Designing a minibinder for UPF0102 protein EBU82_01130

The target is UPF0102 protein EBU82_01130 from Bacteroidota.

Target sequence: MLETGKWGEQQAADFLTDKGYTILTRNYRHQKAEIDLIAQSGNWIIAVEVKTRTGKQMEDPFRAITKTKQRLLIKAINEYVRSWPSPVEVRMDAISIVHHQNEVFIQHIEDAFPAF

Starting binder: DWDEMIDEAGLTDEQARRLIPRRIRILEKRADRADQNGNPEEAREIREAAAEFKAKFGDDGSDLSSAEIRQLLREMLEYIL

Here is the predicted structure of the unmutated complex.
């Protein structure tokens, strides 16, 4: 679990970098919430939730996020941008990574969870 | 429940209206993905939700009152897809 999650976070970071995002912070903590990655793309500051699975399962893990977790993540990203020197927009994305038979499948879902 | 978060966000009405086309686009992309994944019933449900959202708030929210904009923000926070 921990090794797979660490690997998955690195895969997600590399994927976003290849798409032209800048990785600002990893494992940002605020109160009881932890944001896996914070990235920037233009005027967007983006909290990224990374879910990694092994095997054949392709279930959509972001449907399982609770209202309580959503609320905590929104508070965390808003705290992160509070000191930003200019106005920015916030977004919460999800990256799903499935590792199966030495193949890796990555799905990036922009704006997966409402945030503002 | 969401009212506290809406107040903390401090969005102007114009900023909130811009969330409408953003949400519609994302829902349509998710419906397309559900089709691509072989889940046509899910795709249809998502497109129906997008149509319902659009019927309620319009394409850009230009006619919404401030009270309607607040309702928009509540519905966006409740609607996780």
């Amino acid at each position: 679990m921990l090794e797979t999650g660490k690997w998955g976070e690195q895969q997600a970071a590399d994927f976003l970098t290849d798409k032209g995002y800048t990785i600002l912070t990893r494992n940002y903590r605020h109160q009881k919430a932890e944001i896996d990655l914070i990235a920037q793309s233009g005027n967007w500051i983006i909290a990224v939730e990374v879910k990694t699975r092994t095997g054949k399962q392709m279930e959509d893990p972001f449907r399982a996020i609770t209202k309580t977790k959503q609320r905590l993540l929104i508070k965390a990203i808003n705290e992160y941008v509070r000191s930003w020197p200019s106005p920015v927009e916030v977004r919460m994305d999800a990256i799903s990574i499935v590792h199966h038979q030495n193949e890796v499948f990555i799905q990036h879902i922009e704006d997966a969870f409402p945030a503002f | 429940d969401w009212d506290e978060m809406i107040d903390e966000a401090g969005l102007t009405d114009e900023q909130a209206r811009r969330l409408i086309p953003r949400r519609i686009r994302i829902l349509e992309k998710r419906a397309d993905r559900a089709d691509q994944n072989g889940n046509p019933e899910e795709a249809r449900e998502i497109r129906e939700a997008a149509a319902e959202f659009k019927a309620k708030f319009g394409d850009d929210g230009s006619d919404l009152s401030s009270a309607e904009i607040r309702q928009l923000l509540r519905e966006m926070l409740e609607y996780i897809l």

All the structures and outcomes here are computed, and none is measured in an experiment.

The first mutant of the binder is E8K+L11I+M76K. In the starting design, L11 rests against target F116, while E8 and M76 only graze target K75 and P114. The result is a large predicted loss, and the starting design remains the working design. No reliable bound structure emerges, so the three replacements cannot be told apart. The new lysines might disturb the charge balance, or isoleucine might fit F116 poorly.

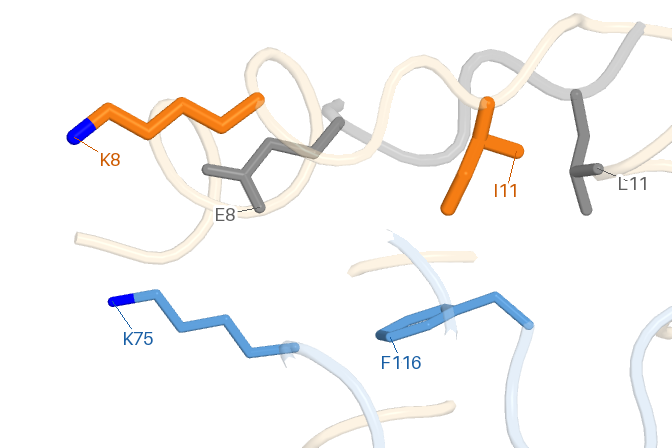
E8K and L11I near target K75 and F116, with old side chains gray, new ones orange and target residues blue. Here and below, any dashes link polar atoms that lie close in one sampled model; the text counts only contacts that most of the models share.

R23M replaces an arginine in the binder's second helix that just reaches target P114. Predicted affinity is much higher, and this becomes the working design. Methionine touches P114 only lightly too, but the binder shifts: its W2 gains target I74 and F116, and its I26 gains target F113. Plausibly an uncharged side chain is easier to accommodate beside this nonpolar stretch, letting its neighbours settle.

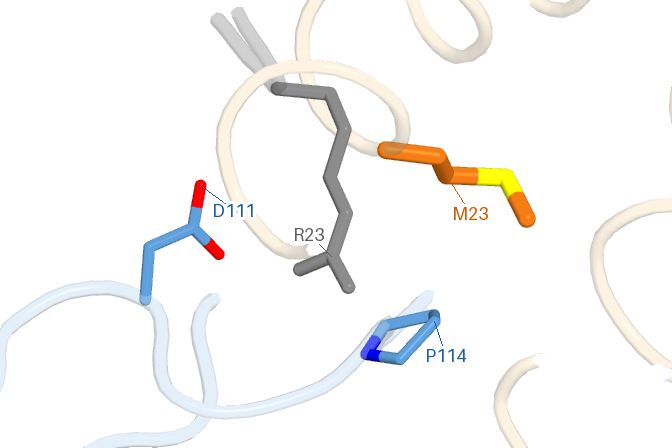
R23M beside target D111 and P114.

In M5L+K29D, binder M5 starts against target R71, I74, K75 and F116, and K29 donates a hydrogen bond to the backbone of target E110. Predicted binding is essentially unchanged, and neither replacement is kept. Leucine retains only K75 and F116, and aspartate makes no lasting contact. The lost contacts seem dispensable here, unless the two replacements offset each other.

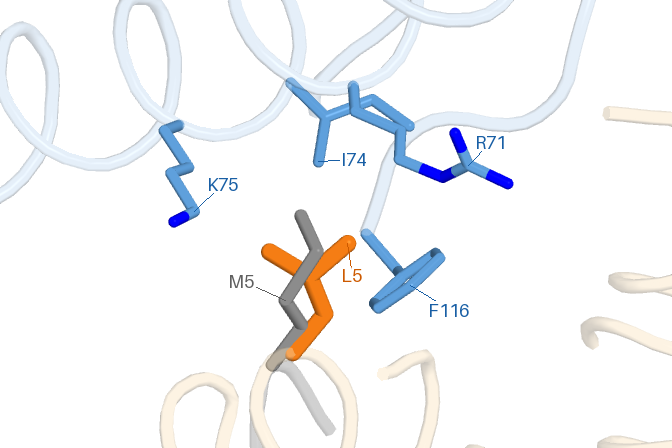
M5L with target R71, I74, K75 and F116.

Next comes W2L+R22Y+E78Q. Binder W2 covers target R71, I74 and F116, and E78 brushes target K67. Binder R22 lies on target W44, hydrogen-bonds to the V90 backbone and forms a salt bridge with D111. The mutant scores far below the working design and is dropped. It has no dependable pose. Removing the arginine's varied interactions is a plausible cause, but so is shrinking the tryptophan.

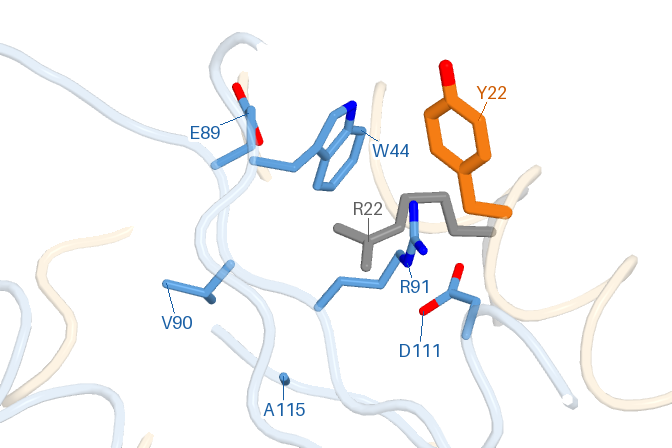
R22Y laid onto the earlier design's pose, with target W44, V90 and D111.

A16G+I80L alters an alanine with no stable target contact and an isoleucine resting on target P114. The modelled interface improves, and both replacements carry forward. Glycine stays clear of the target, leucine keeps P114, and binder R33 picks up target F62. A small adjustment in how the helices sit may be responsible, though the contacts do not single out either replacement.

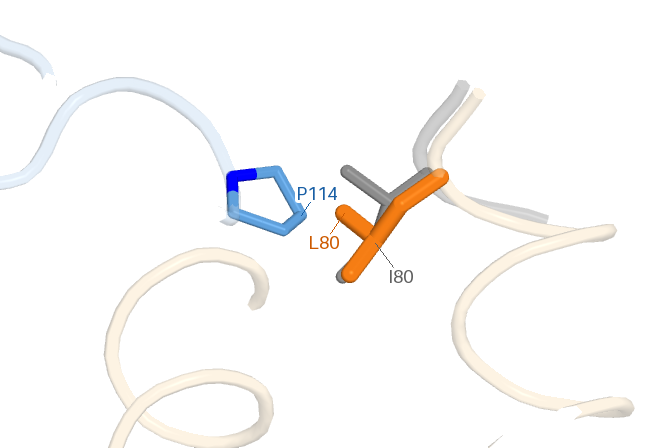
I80L against target P114.

In R18P+L77V, binder R18 lightly touches target E89, while L77 sits against target P114 and F116. Predicted binding is much weaker, and the pair is discarded. The binder finds no convincing placement. Both replacements are suspect: proline lacks the backbone NH that a helix uses for hydrogen bonding, and valine has less reach than leucine.

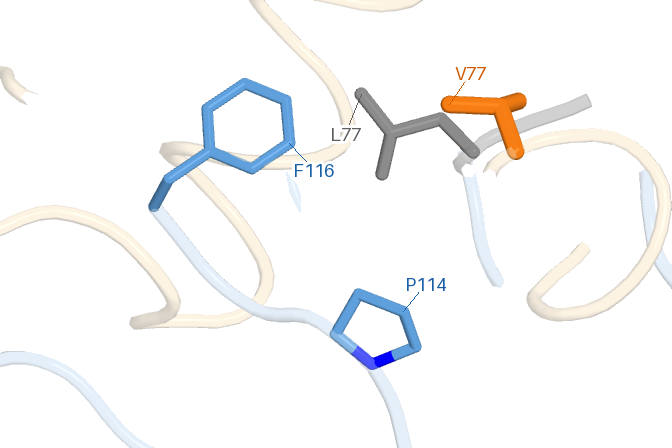
L77V laid onto the earlier design's pose, with target P114 and F116.

R18K+K29L changes that same arginine near target E89, along with the lysine bonded to the target E110 backbone. Predicted affinity is lower, so the working design stands. Neither new side chain holds a contact, and binder R33 leaves target F62. Leucine cannot donate a side-chain hydrogen bond, but the K29D mutant lost that bond without evident cost. A greasy residue at a polar site, or the shorter lysine at 18, may matter more.

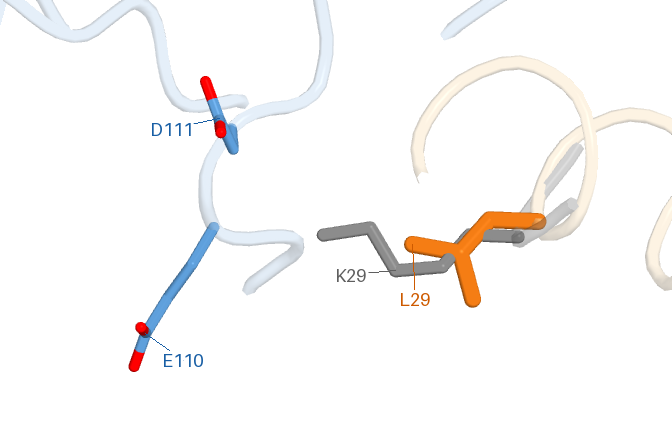
K29L near target E110 and D111.

With L27I+N37Y, the binder's old leucine has no regular target partner, and its asparagine skims target M58 and D60. This gives a predicted gain and a new working design. I27 makes no steady contact either, but Y37 spreads along the target loop from Q57 through M58, E59 and D60 to P61. A broad ring covers backbone and side chains that asparagine scarcely reaches, making it the likelier contributor, although it is not tested alone.

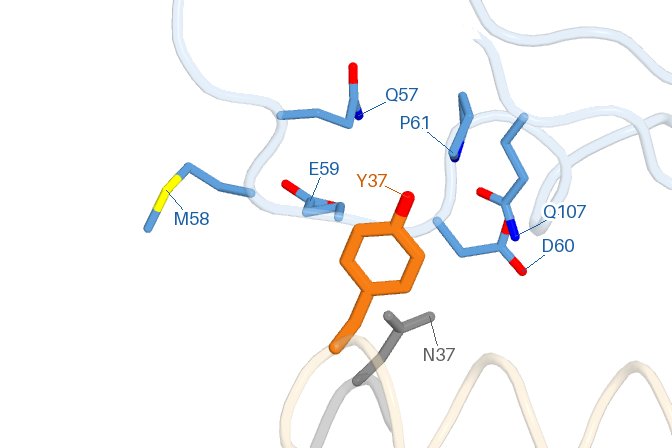
N37Y with target Q57 through P61 and Q107.

W2F+L19H+P21A involves binder W2, against target R71, I74 and F116; L19, also against F116; and P21, which has no persistent target contact. The mutant scores above the working design and takes its place. F2 merely brushes R71, and H19 retains F116. Binder R22 now lies closer against target D111 and adds a hydrogen bond to the A115 backbone. Removing the neighbouring proline may regularize the helix and position R22 better, but the three replacements share the credit.

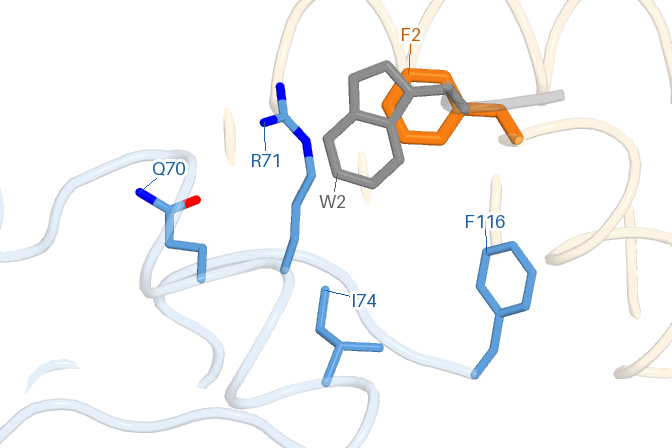
W2F with target Q70, R71, I74 and F116.

K29V again replaces the lysine that bonds to the target E110 backbone, this time alone. The modelled interface deteriorates sharply, and lysine stays. Valine only grazes target I109, and binder R22 loses its bond to target A115. Since the aspartate mutant was tolerated, the missing E110 bond is probably not the whole explanation. Both nonpolar replacements here appear in poorer designs, and valine's branching next to the backbone may also strain the helix.

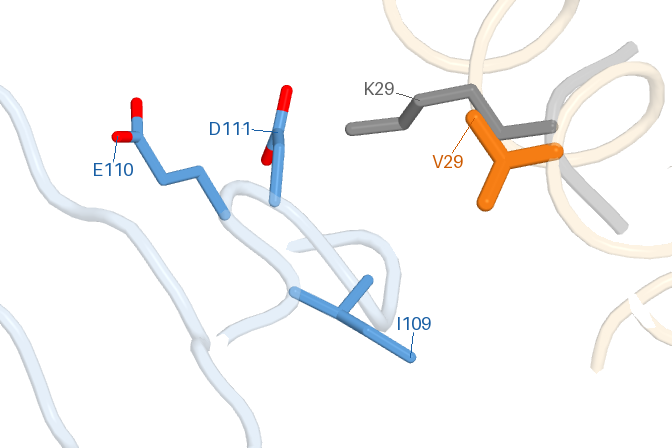
K29V near target I109, E110 and D111.

I26M changes a binder residue nestled against target D111, F113 and P114. Predicted affinity hardly moves, and isoleucine is retained. Methionine keeps those partners and adds target A112, while binder L73 slips off target F116. The site apparently accepts either hydrophobic shape, and an added contact need not bring a gain.

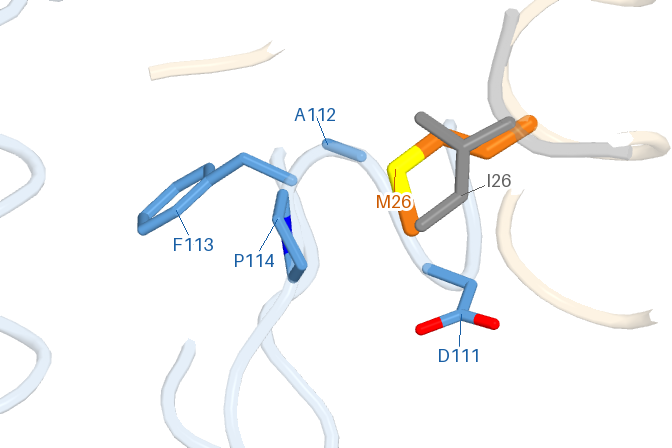
I26M against target D111, A112, F113 and P114.

L77V is now tried by itself, at the leucine that spans target P114 and F116. A large predicted loss follows, and it is not adopted. Valine keeps F116 but misses P114; binder L73 also loses F116, and R22 its bond to target A115. Leucine's extra length probably holds this hydrophobic cluster together. Valine could therefore explain the R18P+L77V result even without the proline.

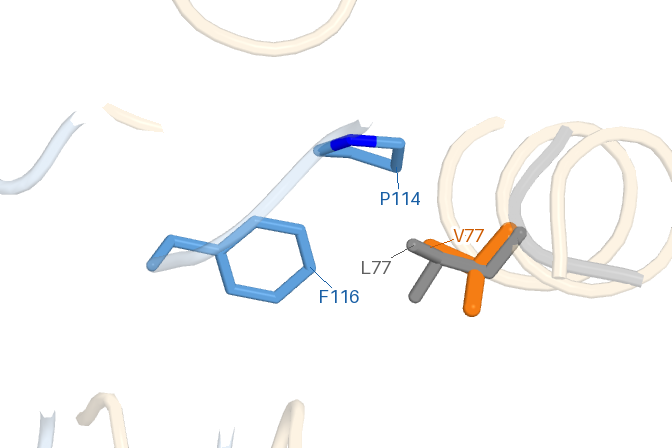
L77V with target P114 and F116.

R22Y, also on its own, replaces the arginine that engages target W44, D111 and the backbones of V90 and A115. It scores far below the working design, which keeps arginine. Tyrosine hydrogen-bonds to D111 and the A115 backbone and touches target P114, but W44, V90 and the salt bridge are gone. The site seems to need a positive, flexible side chain that can donate hydrogen bonds in several directions, which a neutral ring cannot imitate.

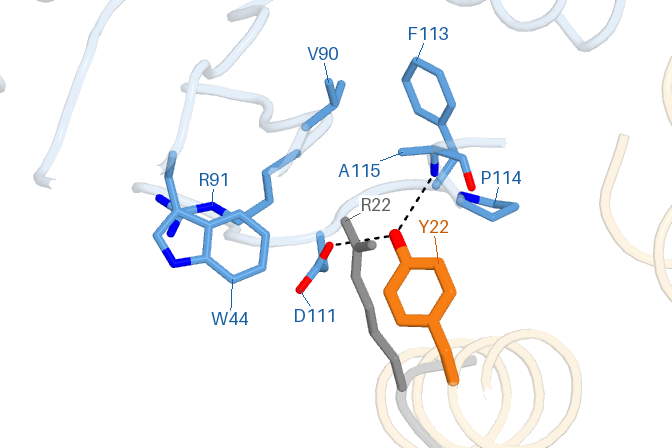
R22Y among target W44, V90, D111, P114 and A115.

In R33I+Y37K, binder R33 begins against target I109 and salt-bridged to D60. Y37 covers target Q57 through P61 and hydrogen-bonds to Q107. Predicted binding is far weaker, and both replacements are set aside. Isoleucine makes only glancing contact with target D60, F62 and I109, and lysine rests on D60 alone. Losing the salt bridge and the ring together probably loosens this end of the helix; their separate costs are unknown.

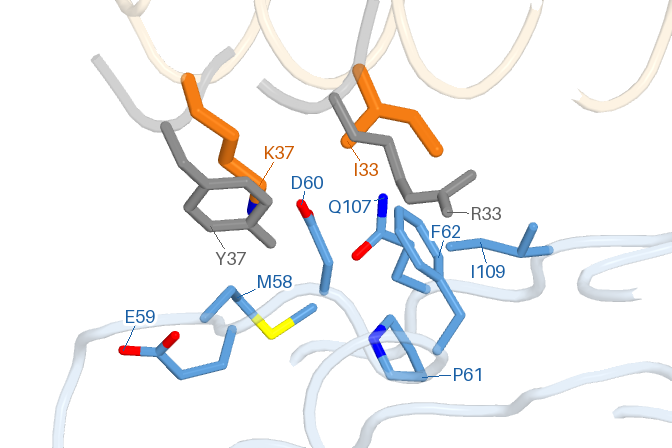
Y37K and R33I near target M58 through F62, Q107 and I109.

R22E+I26V+L80F changes the arginine paired with target D111, the isoleucine on target D111, F113 and P114, and the leucine on P114. Predicted affinity is much lower, and nothing carries forward. Glutamate puts negative charge beside D111, valine loses P114, and phenylalanine keeps it. Binder K29 forms a salt bridge with D111 instead. Repulsion and the loss of arginine's bonds are the likeliest causes, consistent with R22Y, though the other replacements may contribute.

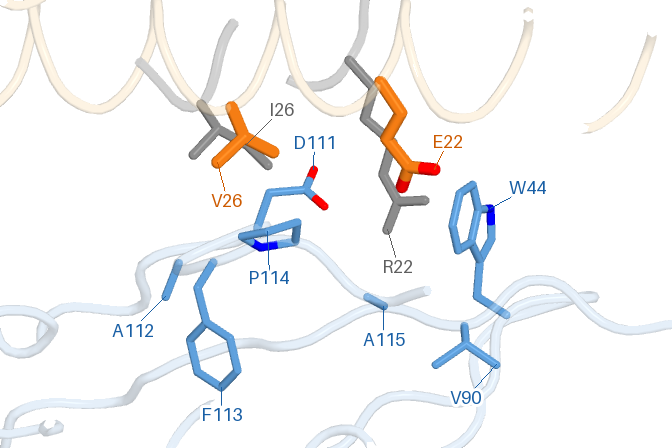
R22E and I26V with target W44, V90 and D111 through A115.

L81V alters the binder's last residue, which lies against target Q70, I74, F113 and P114 and makes a backbone hydrogen bond to target R71. The modelled interface deteriorates, so leucine remains. Valine preserves the bond and touches R71, I74 and P114, but loses Q70 and F113. As at position 77, the shorter side chain appears to fill the space less well.

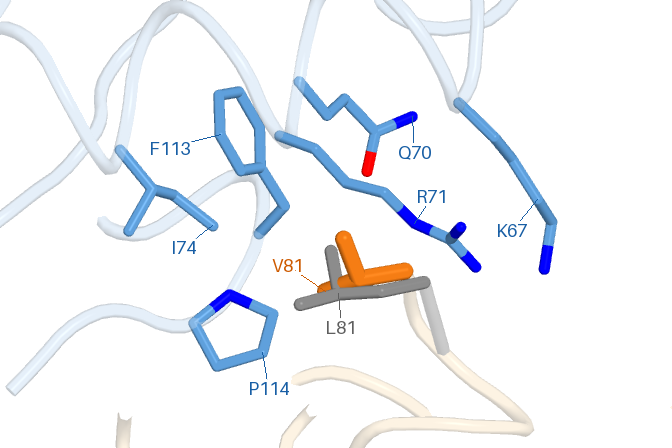
L81V among target Q70, R71, I74, F113 and P114.

I6L+H19N changes two binder residues that both lean on target F116. This mutant scores below the working design and is not kept. Both new side chains still touch F116, while binder R30 loses target F62 and its hydrogen bond to the A112 backbone. The local contacts do not explain the loss; a subtle change in fit may be passed along the helix.

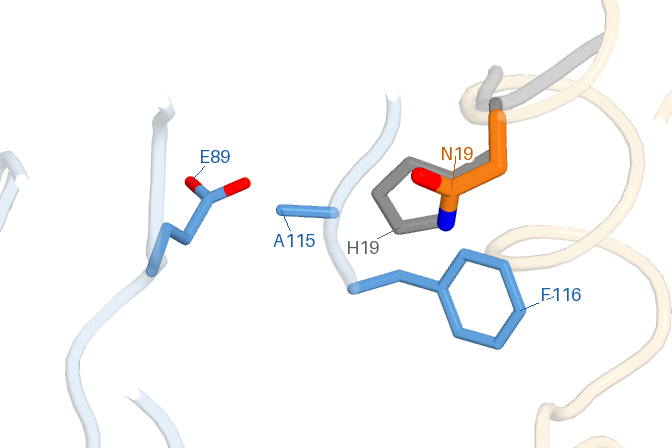
H19N near target E89, A115 and F116.

Y37H+N39Q replaces the tyrosine on target Q57 through P61 and Q107, plus an asparagine just within reach of target R63. There is a predicted loss, and the working design is unchanged. Histidine covers only E59 and D60 and lacks the Q107 bond, while glutamine grazes R63 as before. The smaller ring is the probable cause, in line with the lysine mutant at this position.

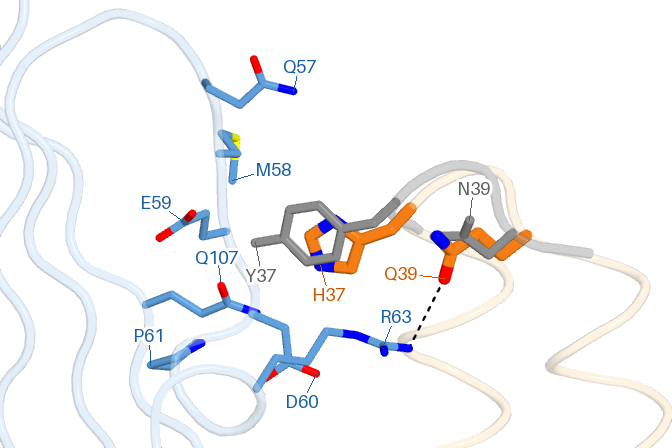
Y37H and N39Q with target Q57 through P61, R63 and Q107.

In I6Q+R33Q+Q36E, binder I6 starts on target F116, R33 on target D60 and I109, and Q36 at the edge of target Q107. Predicted binding is much weaker, and the mutant is dropped. Q6 leaves F116, as does binder A9. Q33 touches target F62 and I109 and bonds to Q107, but gives up the D60 salt bridge; E36 still only brushes Q107. Poorer cover of F116 and the lost charge pair could both contribute.

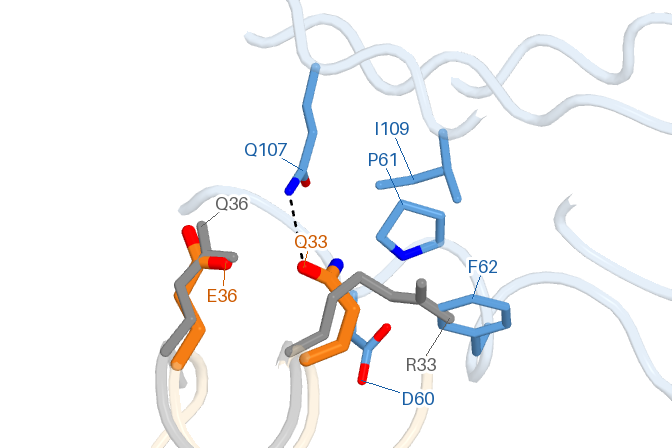
R33Q and Q36E near target D60, F62, Q107 and I109.

The best design overall is thus the one reached with W2F+L19H+P21A. It carries W2F+A16G+L19H+P21A+R23M+L27I+N37Y+I80L, scores far above the start and has a confidently predicted interface.

Final binder: DFDEMIDEAGLTDEQGRRHIARMIRIIEKRADRADQYGNPEEAREIREAAAEFKAKFGDDGSDLSSAEIRQLLREMLEYLL

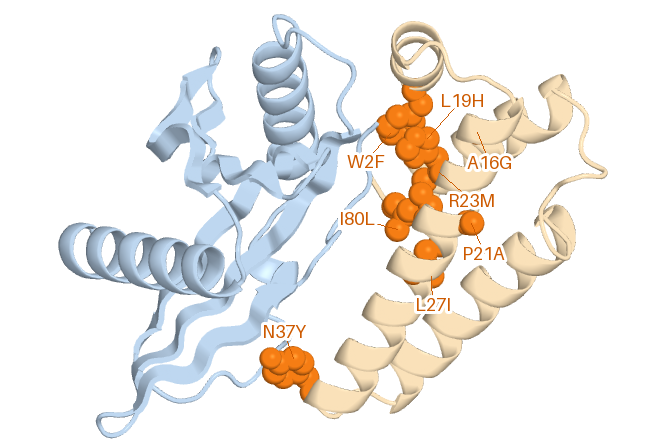
The final complex, with the target pale blue, the binder pale orange and side chains that differ from the start as orange spheres.

The predictions favor a largely hydrophobic surface around the target's C-terminal F113, P114 and F116. Binder M5, I6, A9, L11, H19, L73 and L77 surround F116, while M23, I26, L77, L80 and L81 meet P114. Leucine is preferred to valine at 77 and 81, methionine to arginine at 23, and either isoleucine or methionine serves at 26.

Beside that patch, they favor arginine at binder position 22, pairing with target D111 and bonding to the V90 and A115 backbones. Further along the helix, lysine suits 29. Arginine at 33, opposite target D60, and tyrosine at 37, across target Q57 through P61, also look preferable, though that evidence comes from combined replacements.

The main things the predictions warn against are giving up the arginine at 22, shortening the leucines at 77 and 81, and placing valine at 29. Less certainly, they disfavor a polar residue at 6, an uncharged one at 33 and a less expansive side chain at 37.